The target is a DUF1579 domain-containing protein from Methanosarcina.

Target sequence: MMLYSDVFMQERKVKVMDFTGEWHIYEMEQWDEDYFNMDVQAYIMIEPDNMGHFQFGLVYGDIDGRIVEYADGKRFEFTFEGNEECDHVFGSGWVKIKEKDVLEGEFRFHLGDSSTFLAMRAK

Starting nanobody, numbered sequentially: QVQLVESGGGVVQPGRSLRLSCAASGFIDSIKWMGWYRQAPGKQRELVASIVTRSGKTNYADSVKGRFTISRDNSKNTMYLQMNSLKPEDTAVYYCATRGGPGQGTSDYWGQGTQVTVSS

Folding the sequences together gives this model.
Amino acid sequence: MMLYSDVFMQERKVKVMDFTGEWHIYEMEQWDEDYFNMDVQAYIMIEPDNMGHFQFGLVYGDIDGRIVEYADGKRFEFTFEGNEECDHVFGSGWVKIKEKDVLEGEFRFHLGDSSTFLAMRAK
Amino acid sequence: QVQLVESGGGVVQPGRSLRLSCAASGFIDSIKWMGWYRQAPGKQRELVASIVTRSGKTNYADSVKGRFTISRDNSKNTMYLQMNSLKPEDTAVYYCATRGGPGQGTSDYWGQGTQVTVSS
């Protein structure tokens, strides 16, 4: 029999941990593997403090985000800022858990392209 | 818009060399990456070599490492593929391709292709 405080603590732990960690991008709507893995294996890293970073293709970005609760689940929504081979880039994006160890999301570049992506937890 | 024109293909014997050229024109400042692809009959297109325009970083398919060299001549906006020690399995249509980046609106551009045939 779980105490009320134990249930409340367990639910908080699950929410904090759902998105954290390194996720390897394996599919993007707009770009193929020849591009998004050209420099390093493409990834998005989400940290416990809702910060993070990502890299795909020639883009590196720092993430500032938050978890948002919707009726049908939660998303990690974020803005990013970084560079594309010395050019400044910035925009927004989001991720949600598609299934166990699979992340679905989108990058939207300000005045640029957008793409959905799929990623798998790196472990 | 970017226009790409390949040249330098032909028929050569095994062990010989060819140099492919890809001349780019139009809005070339948007180009972040350039590459050579090849496609043999009945096979999927594969990336052979690529170069990042500002850093000059290159990548090669394992099947061509040590034999092929990609380079750029910035003064003429031309990319080259030097193909040494050619083998029959290098026979294909070779395509030049360019890409911009997500921050500037990505558009892929392709040349019409140039045939390379390696046979005795």

Every structure here, and every gain, loss or unchanged outcome, is computed rather than measured.

Does mutating the binder's arginine 99 to histidine and glycine 101 to alanine affect binding? It doesn't appear to: predicted binding stays near that of the starting design, our reference. In CDR3, His99 still rests against target Tyr35 but lacks arginine's salt bridge to Asp32, while Ala101 only grazes the target. Neither mutation is kept.

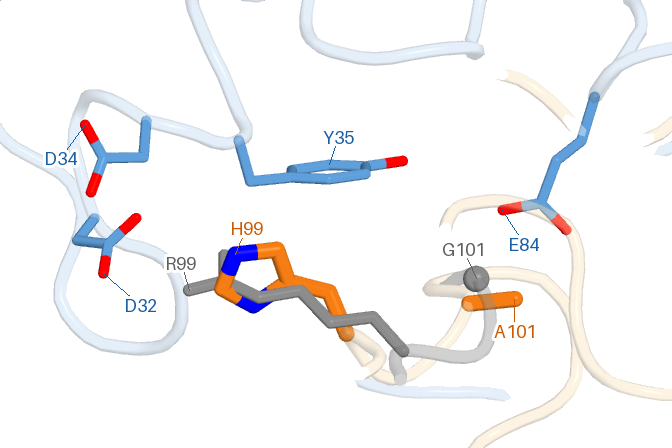
Arginine 99 to histidine and glycine 101 to alanine, with old side chains gray, new ones orange, and target Asp32, Asp34, Tyr35 and Glu84 blue. The close-ups each come from a single predicted structure, whose polar contacts are dashed; some don't hold up in repeat predictions, and the text doesn't count them.

How does glycine 101 to glutamine alter the interaction? The modelled strength is essentially unaltered. Where glycine made scant contact, glutamine hydrogen-bonds to target Tyr35 and lies against Glu84. Losses elsewhere, including binder Arg54's salt bridge to target Asp87, may offset this.

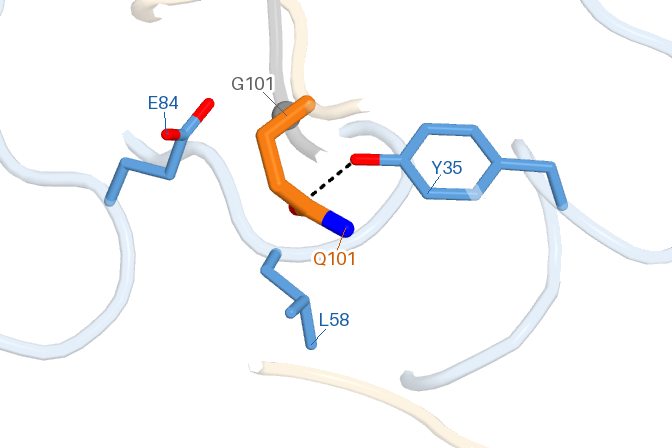
Glycine 101 to glutamine, with target Tyr35, Leu58 and Glu84.

Does the glycine 105 to arginine variant bind less well than the reference? No, it is predicted to bind about as well. This CDR3 arginine turns a faint contact with target Gly112 into a hydrogen bond to its backbone, but binder Thr106 loses its hydrogen bonds to target Asp113, perhaps an even trade.

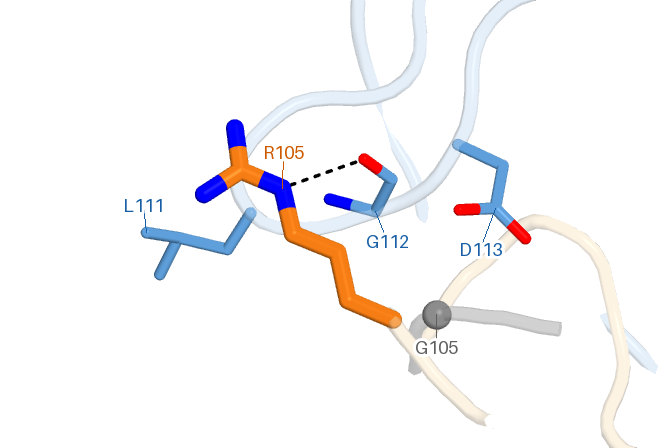
Glycine 105 to arginine, with target Leu111, Gly112 and Asp113.

With valine 52 to histidine and arginine 54 to glutamine, would the binder lose grip? Yes, its grip is expected to loosen. In the reference's CDR2, Val52 sits against target Leu58 and Glu85, and Arg54 pairs with target Asp87. The variant cannot be placed reliably. A larger, polar histidine may suit Leu58 poorly, but either mutation could be responsible.

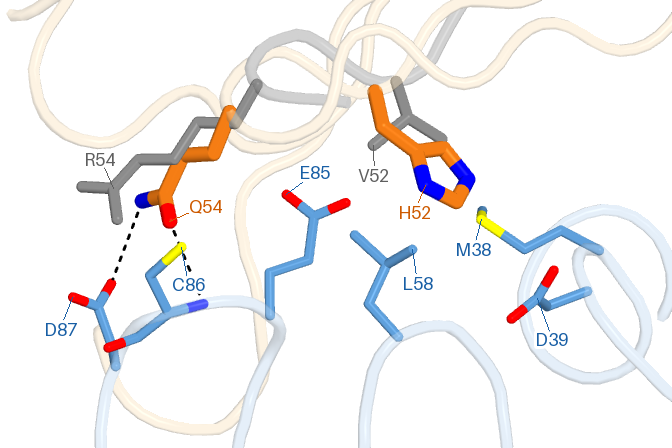
Valine 52 to histidine and arginine 54 to glutamine, with target Leu58, Glu85 and Asp87.

Is the effect of tryptophan 33 to isoleucine plus proline 102 to tyrosine positive, negative or null? Negative for predicted affinity, and no dependable bound structure emerges. The binder's Trp33, in CDR1, normally covers target Met38, while its Pro102, in CDR3, nestles among target Trp31, Phe56, Val59 and Phe109. Shrinking one side chain and enlarging the other could spoil either hydrophobic fit.

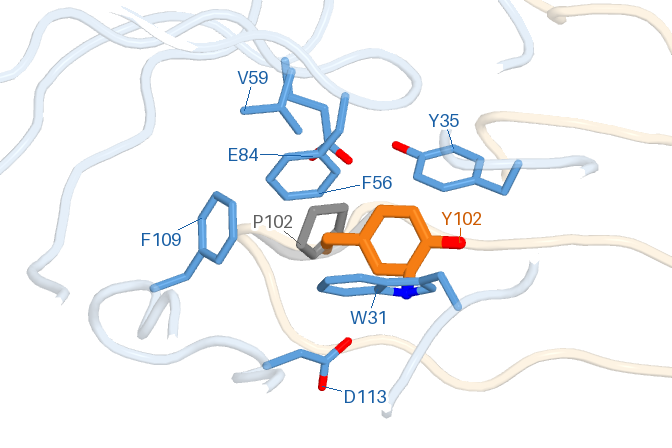
Proline 102 to tyrosine, with target Trp31, Phe56, Val59 and Phe109.

Does glycine 101 to asparagine affect binding? Not appreciably, in the prediction. Like glycine, asparagine only brushes target Glu84 and Asp113. Binder Lys32 gains a salt bridge to target Glu84, while hydrogen bonds elsewhere disappear.

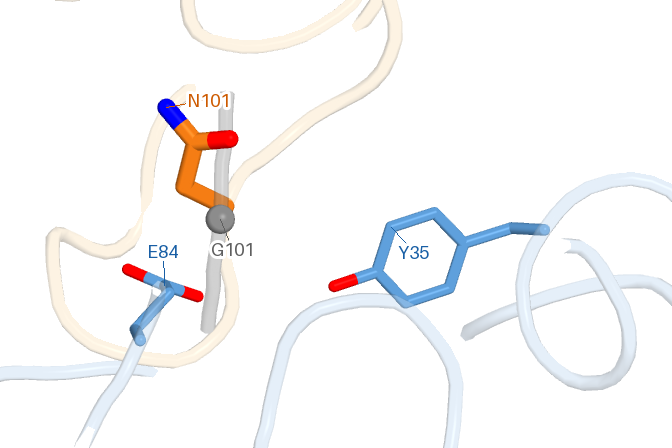
Glycine 101 to asparagine, with target Tyr35 and Glu84.

How do glycine 105 to lysine and threonine 106 to valine alter the interaction? They leave its computed strength about the same. Lys105 leans on target Gly112, which glycine hardly reached. Valine lacks threonine's hydroxyl and loses the hydrogen bonds to target Trp31 and Asp113, suggesting that these are dispensable or that the lysine compensates.

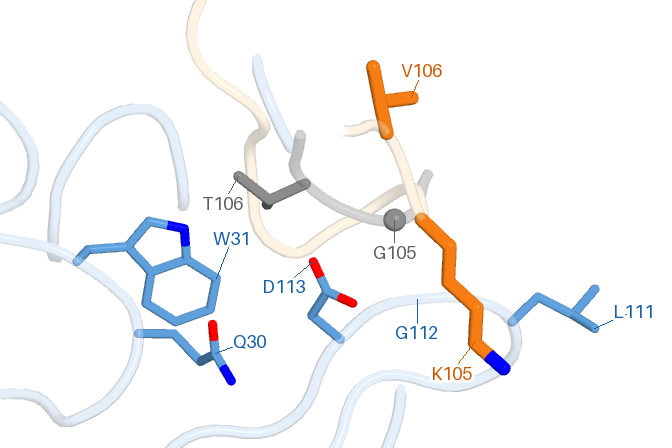
Glycine 105 to lysine and threonine 106 to valine, with target Trp31, Gly112 and Asp113.

Does a variant with arginine 99 to proline and glycine 103 to alanine bind less well? No, about as well, as modelled. Pro99 gives up arginine's contacts with target Asp32 and Tyr35, and Ala103, like glycine, only skims the surface. Again the salt bridge to Asp32 seems expendable.

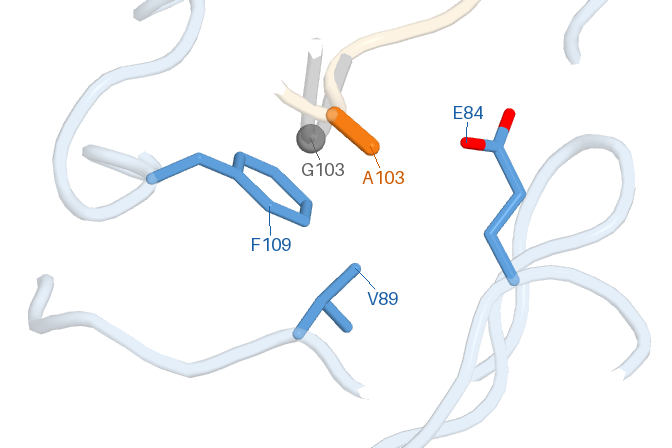
Glycine 103 to alanine, with target Glu84, Val89 and Phe109.

Would threonine 106 to tyrosine cost the binder its grip? No, the predicted grip holds steady. The ring maintains contact with target Trp31 and the backbone still bonds to target Asp113, though threonine's side-chain hydrogen bonds are gone. The starting design remains the reference.

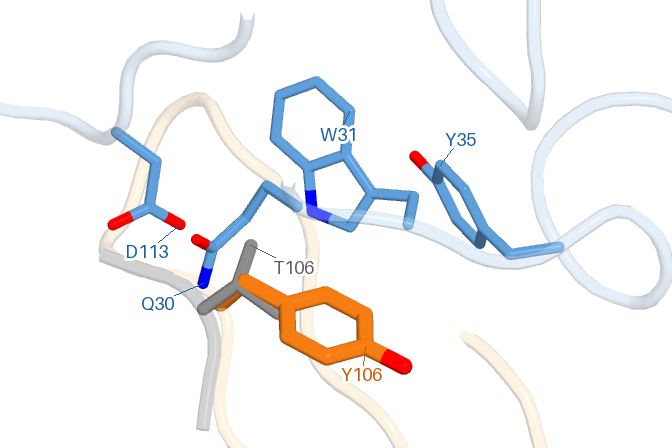
Threonine 106 to tyrosine, with target Trp31 and Asp113.

Is the effect of glutamine 104 to arginine positive, negative or null? Positive for predicted affinity, and this variant becomes the reference. In CDR3, glutamine lightly touched target Asp87, and arginine just reaches Leu111. Binder Lys32 gains contact with target Glu85, but several polar contacts vanish, including binder Arg54's salt bridge. The contacts do not explain the gain, although added positive charge may suit this acidic surface.

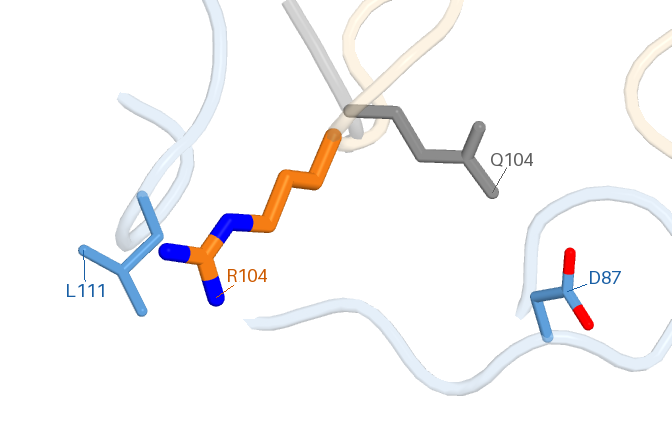
Glutamine 104 to arginine, with target Asp87 and Leu111.

Do lysine 32 to arginine and arginine 104 to threonine affect binding? They seem to: predicted binding weakens. In CDR1, Lys32 formed salt bridges with target Glu84 and Asp87 and lay against Glu85, whereas Arg32 keeps only the Asp87 bridge. Thr104 removes the recently added charge and scarcely meets the target. Either loss could matter.

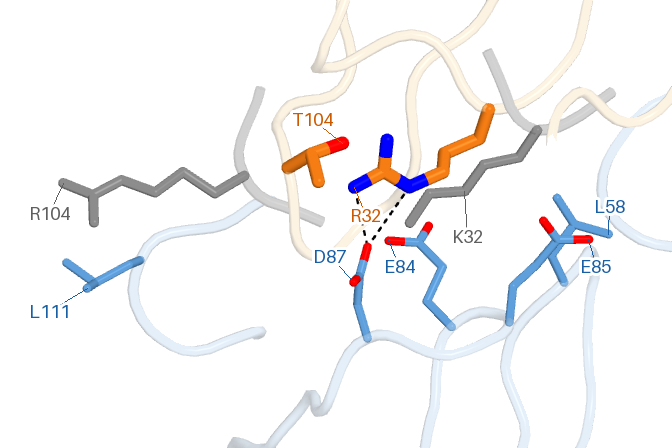
Lysine 32 to arginine and arginine 104 to threonine, with target Glu84, Glu85, Asp87 and Leu111.

How does serine 107 to glycine alter the interaction? Its computed strength hardly moves, so the mutation is not kept. Neither residue holds a lasting contact from this CDR3 position. Binder Arg104 gains a hydrogen bond to target Leu111's backbone, while binder Pro102 loses contact with target Phe56.

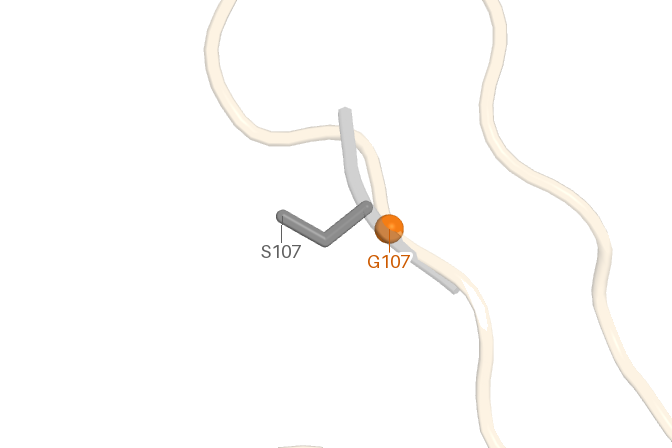
Serine 107 to glycine, with no target residue near enough to draw.

Does the glycine 101 to tyrosine variant bind less well than the reference? Yes, it is predicted to bind far less well, with no trustworthy placement on the target. Gly101 lies close to target Trp31, Tyr35, Glu84 and Asp113. Since earlier rounds tolerate alanine, glutamine and asparagine here, the rigid aromatic ring may simply need too much room.

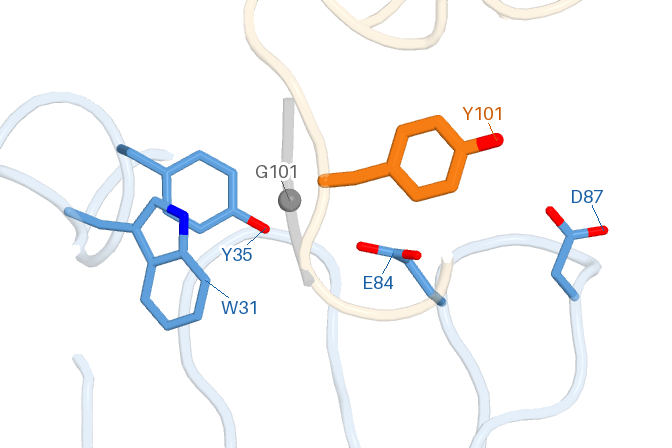
Glycine 101 to tyrosine, with target Trp31, Tyr35 and Glu84.

With asparagine 59 to aspartate and glycine 100 to aspartate, would the binder lose grip? Yes, its predicted grip loosens sharply, and its bound position becomes uncertain. In the reference, Asn59 in CDR2 hydrogen-bonds to target Met38's backbone, and the backbone of Gly100 in CDR3 bonds to target Trp31. The new carboxylates may disturb these bonds or repel the acidic target, but their effects cannot be separated.

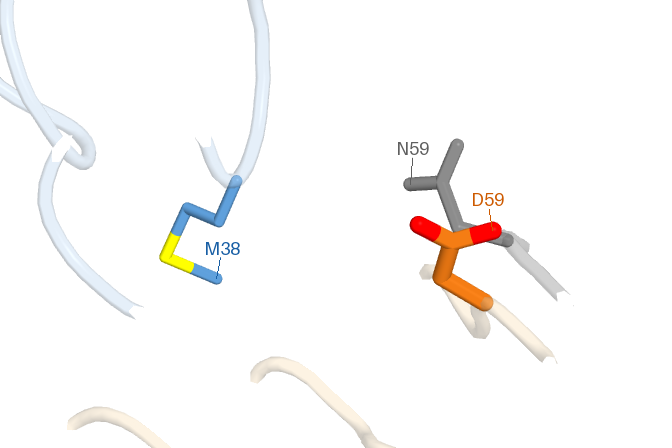
Asparagine 59 to aspartate, with target Met38.

Is the effect of threonine 53 to isoleucine plus arginine 54 to leucine positive, negative or null? Positive for modelled affinity, and both CDR2 mutations join the reference. Position 53 makes no stable target contact before or after. Arg54, already without its salt bridge, rested on target Cys86, whereas Leu54 lies against Glu85. Binder Lys32 now meets target Leu58, and framework Tyr37 regains a hydrogen bond to target Asp34. The hydrophobic pair may help seat the loop, though neither earns the credit alone.

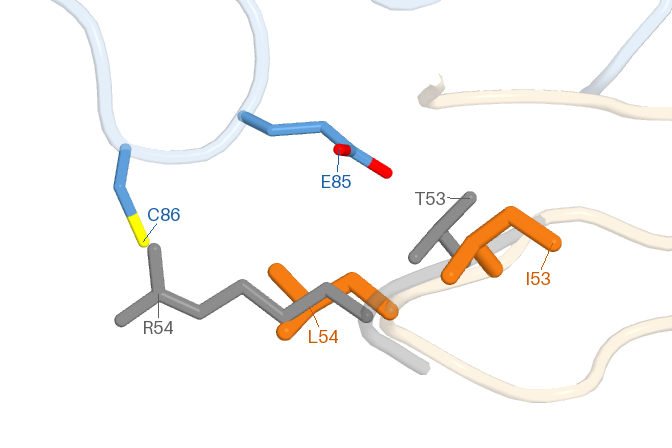
Threonine 53 to isoleucine and arginine 54 to leucine, with target Glu85 and Cys86.

Does proline 102 to glycine affect binding? It seems to: predicted binding weakens greatly, and no reliable complex emerges. Proline fits against target Trp31, Val59 and Phe109 and shares a backbone hydrogen bond with Asp113. Glycine removes the ring, probably leaving that hydrophobic patch uncovered and the loop too flexible.

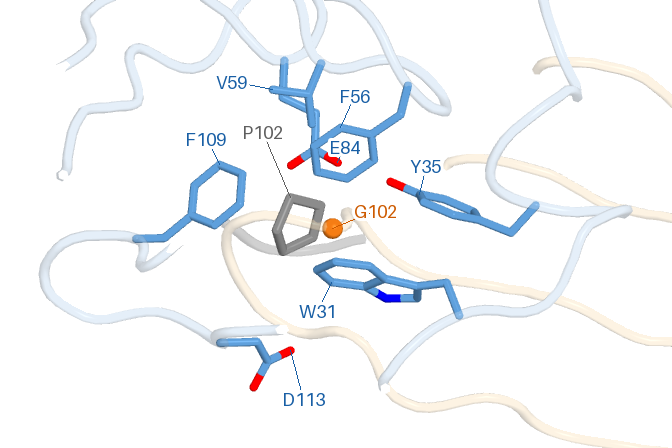
Proline 102 to glycine, with target Trp31, Val59, Phe109 and Asp113.

The best design carries threonine 53 to isoleucine, arginine 54 to leucine and glutamine 104 to arginine. It is predicted to bind far better than the start, with moderate confidence in its modelled interface.

Final sequence: QVQLVESGGGVVQPGRSLRLSCAASGFIDSIKWMGWYRQAPGKQRELVASIVILSGKTNYADSVKGRFTISRDNSKNTMYLQMNSLKPEDTAVYYCATRGGPGRGTSDYWGQGTQVTVSS

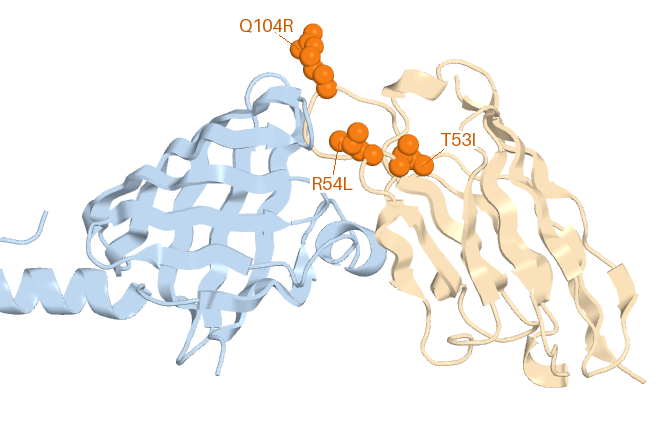
The final complex, with the target pale blue, the binder pale orange and the mutated side chains as orange spheres.

The predictions favor a binder that covers the target's hydrophobic patch and complements its acidic surroundings. At the patch formed by target Trp31, Val59 and Phe109, they favor a compact, rigid proline at binder position 102. Around it, they favor retaining binder Lys32 and Lys57, which pair with target Asp87 and Asp39, and adding Arg104 beside target Leu111. In CDR2 they prefer hydrophobic Ile53 and Leu54 together. Binder Trp33 on target Met38 and binder Val52 on target Leu58 look worth keeping, though each is changed only alongside another mutation.

Binder positions 99, 103 and 105 to 107 tolerate the replacements tried, and an extra hydrogen bond or positive charge does not guarantee a predicted gain. The predictions argue against a bulky aromatic at 101, replacing Pro102, and introducing aspartates at 59 and 100 together.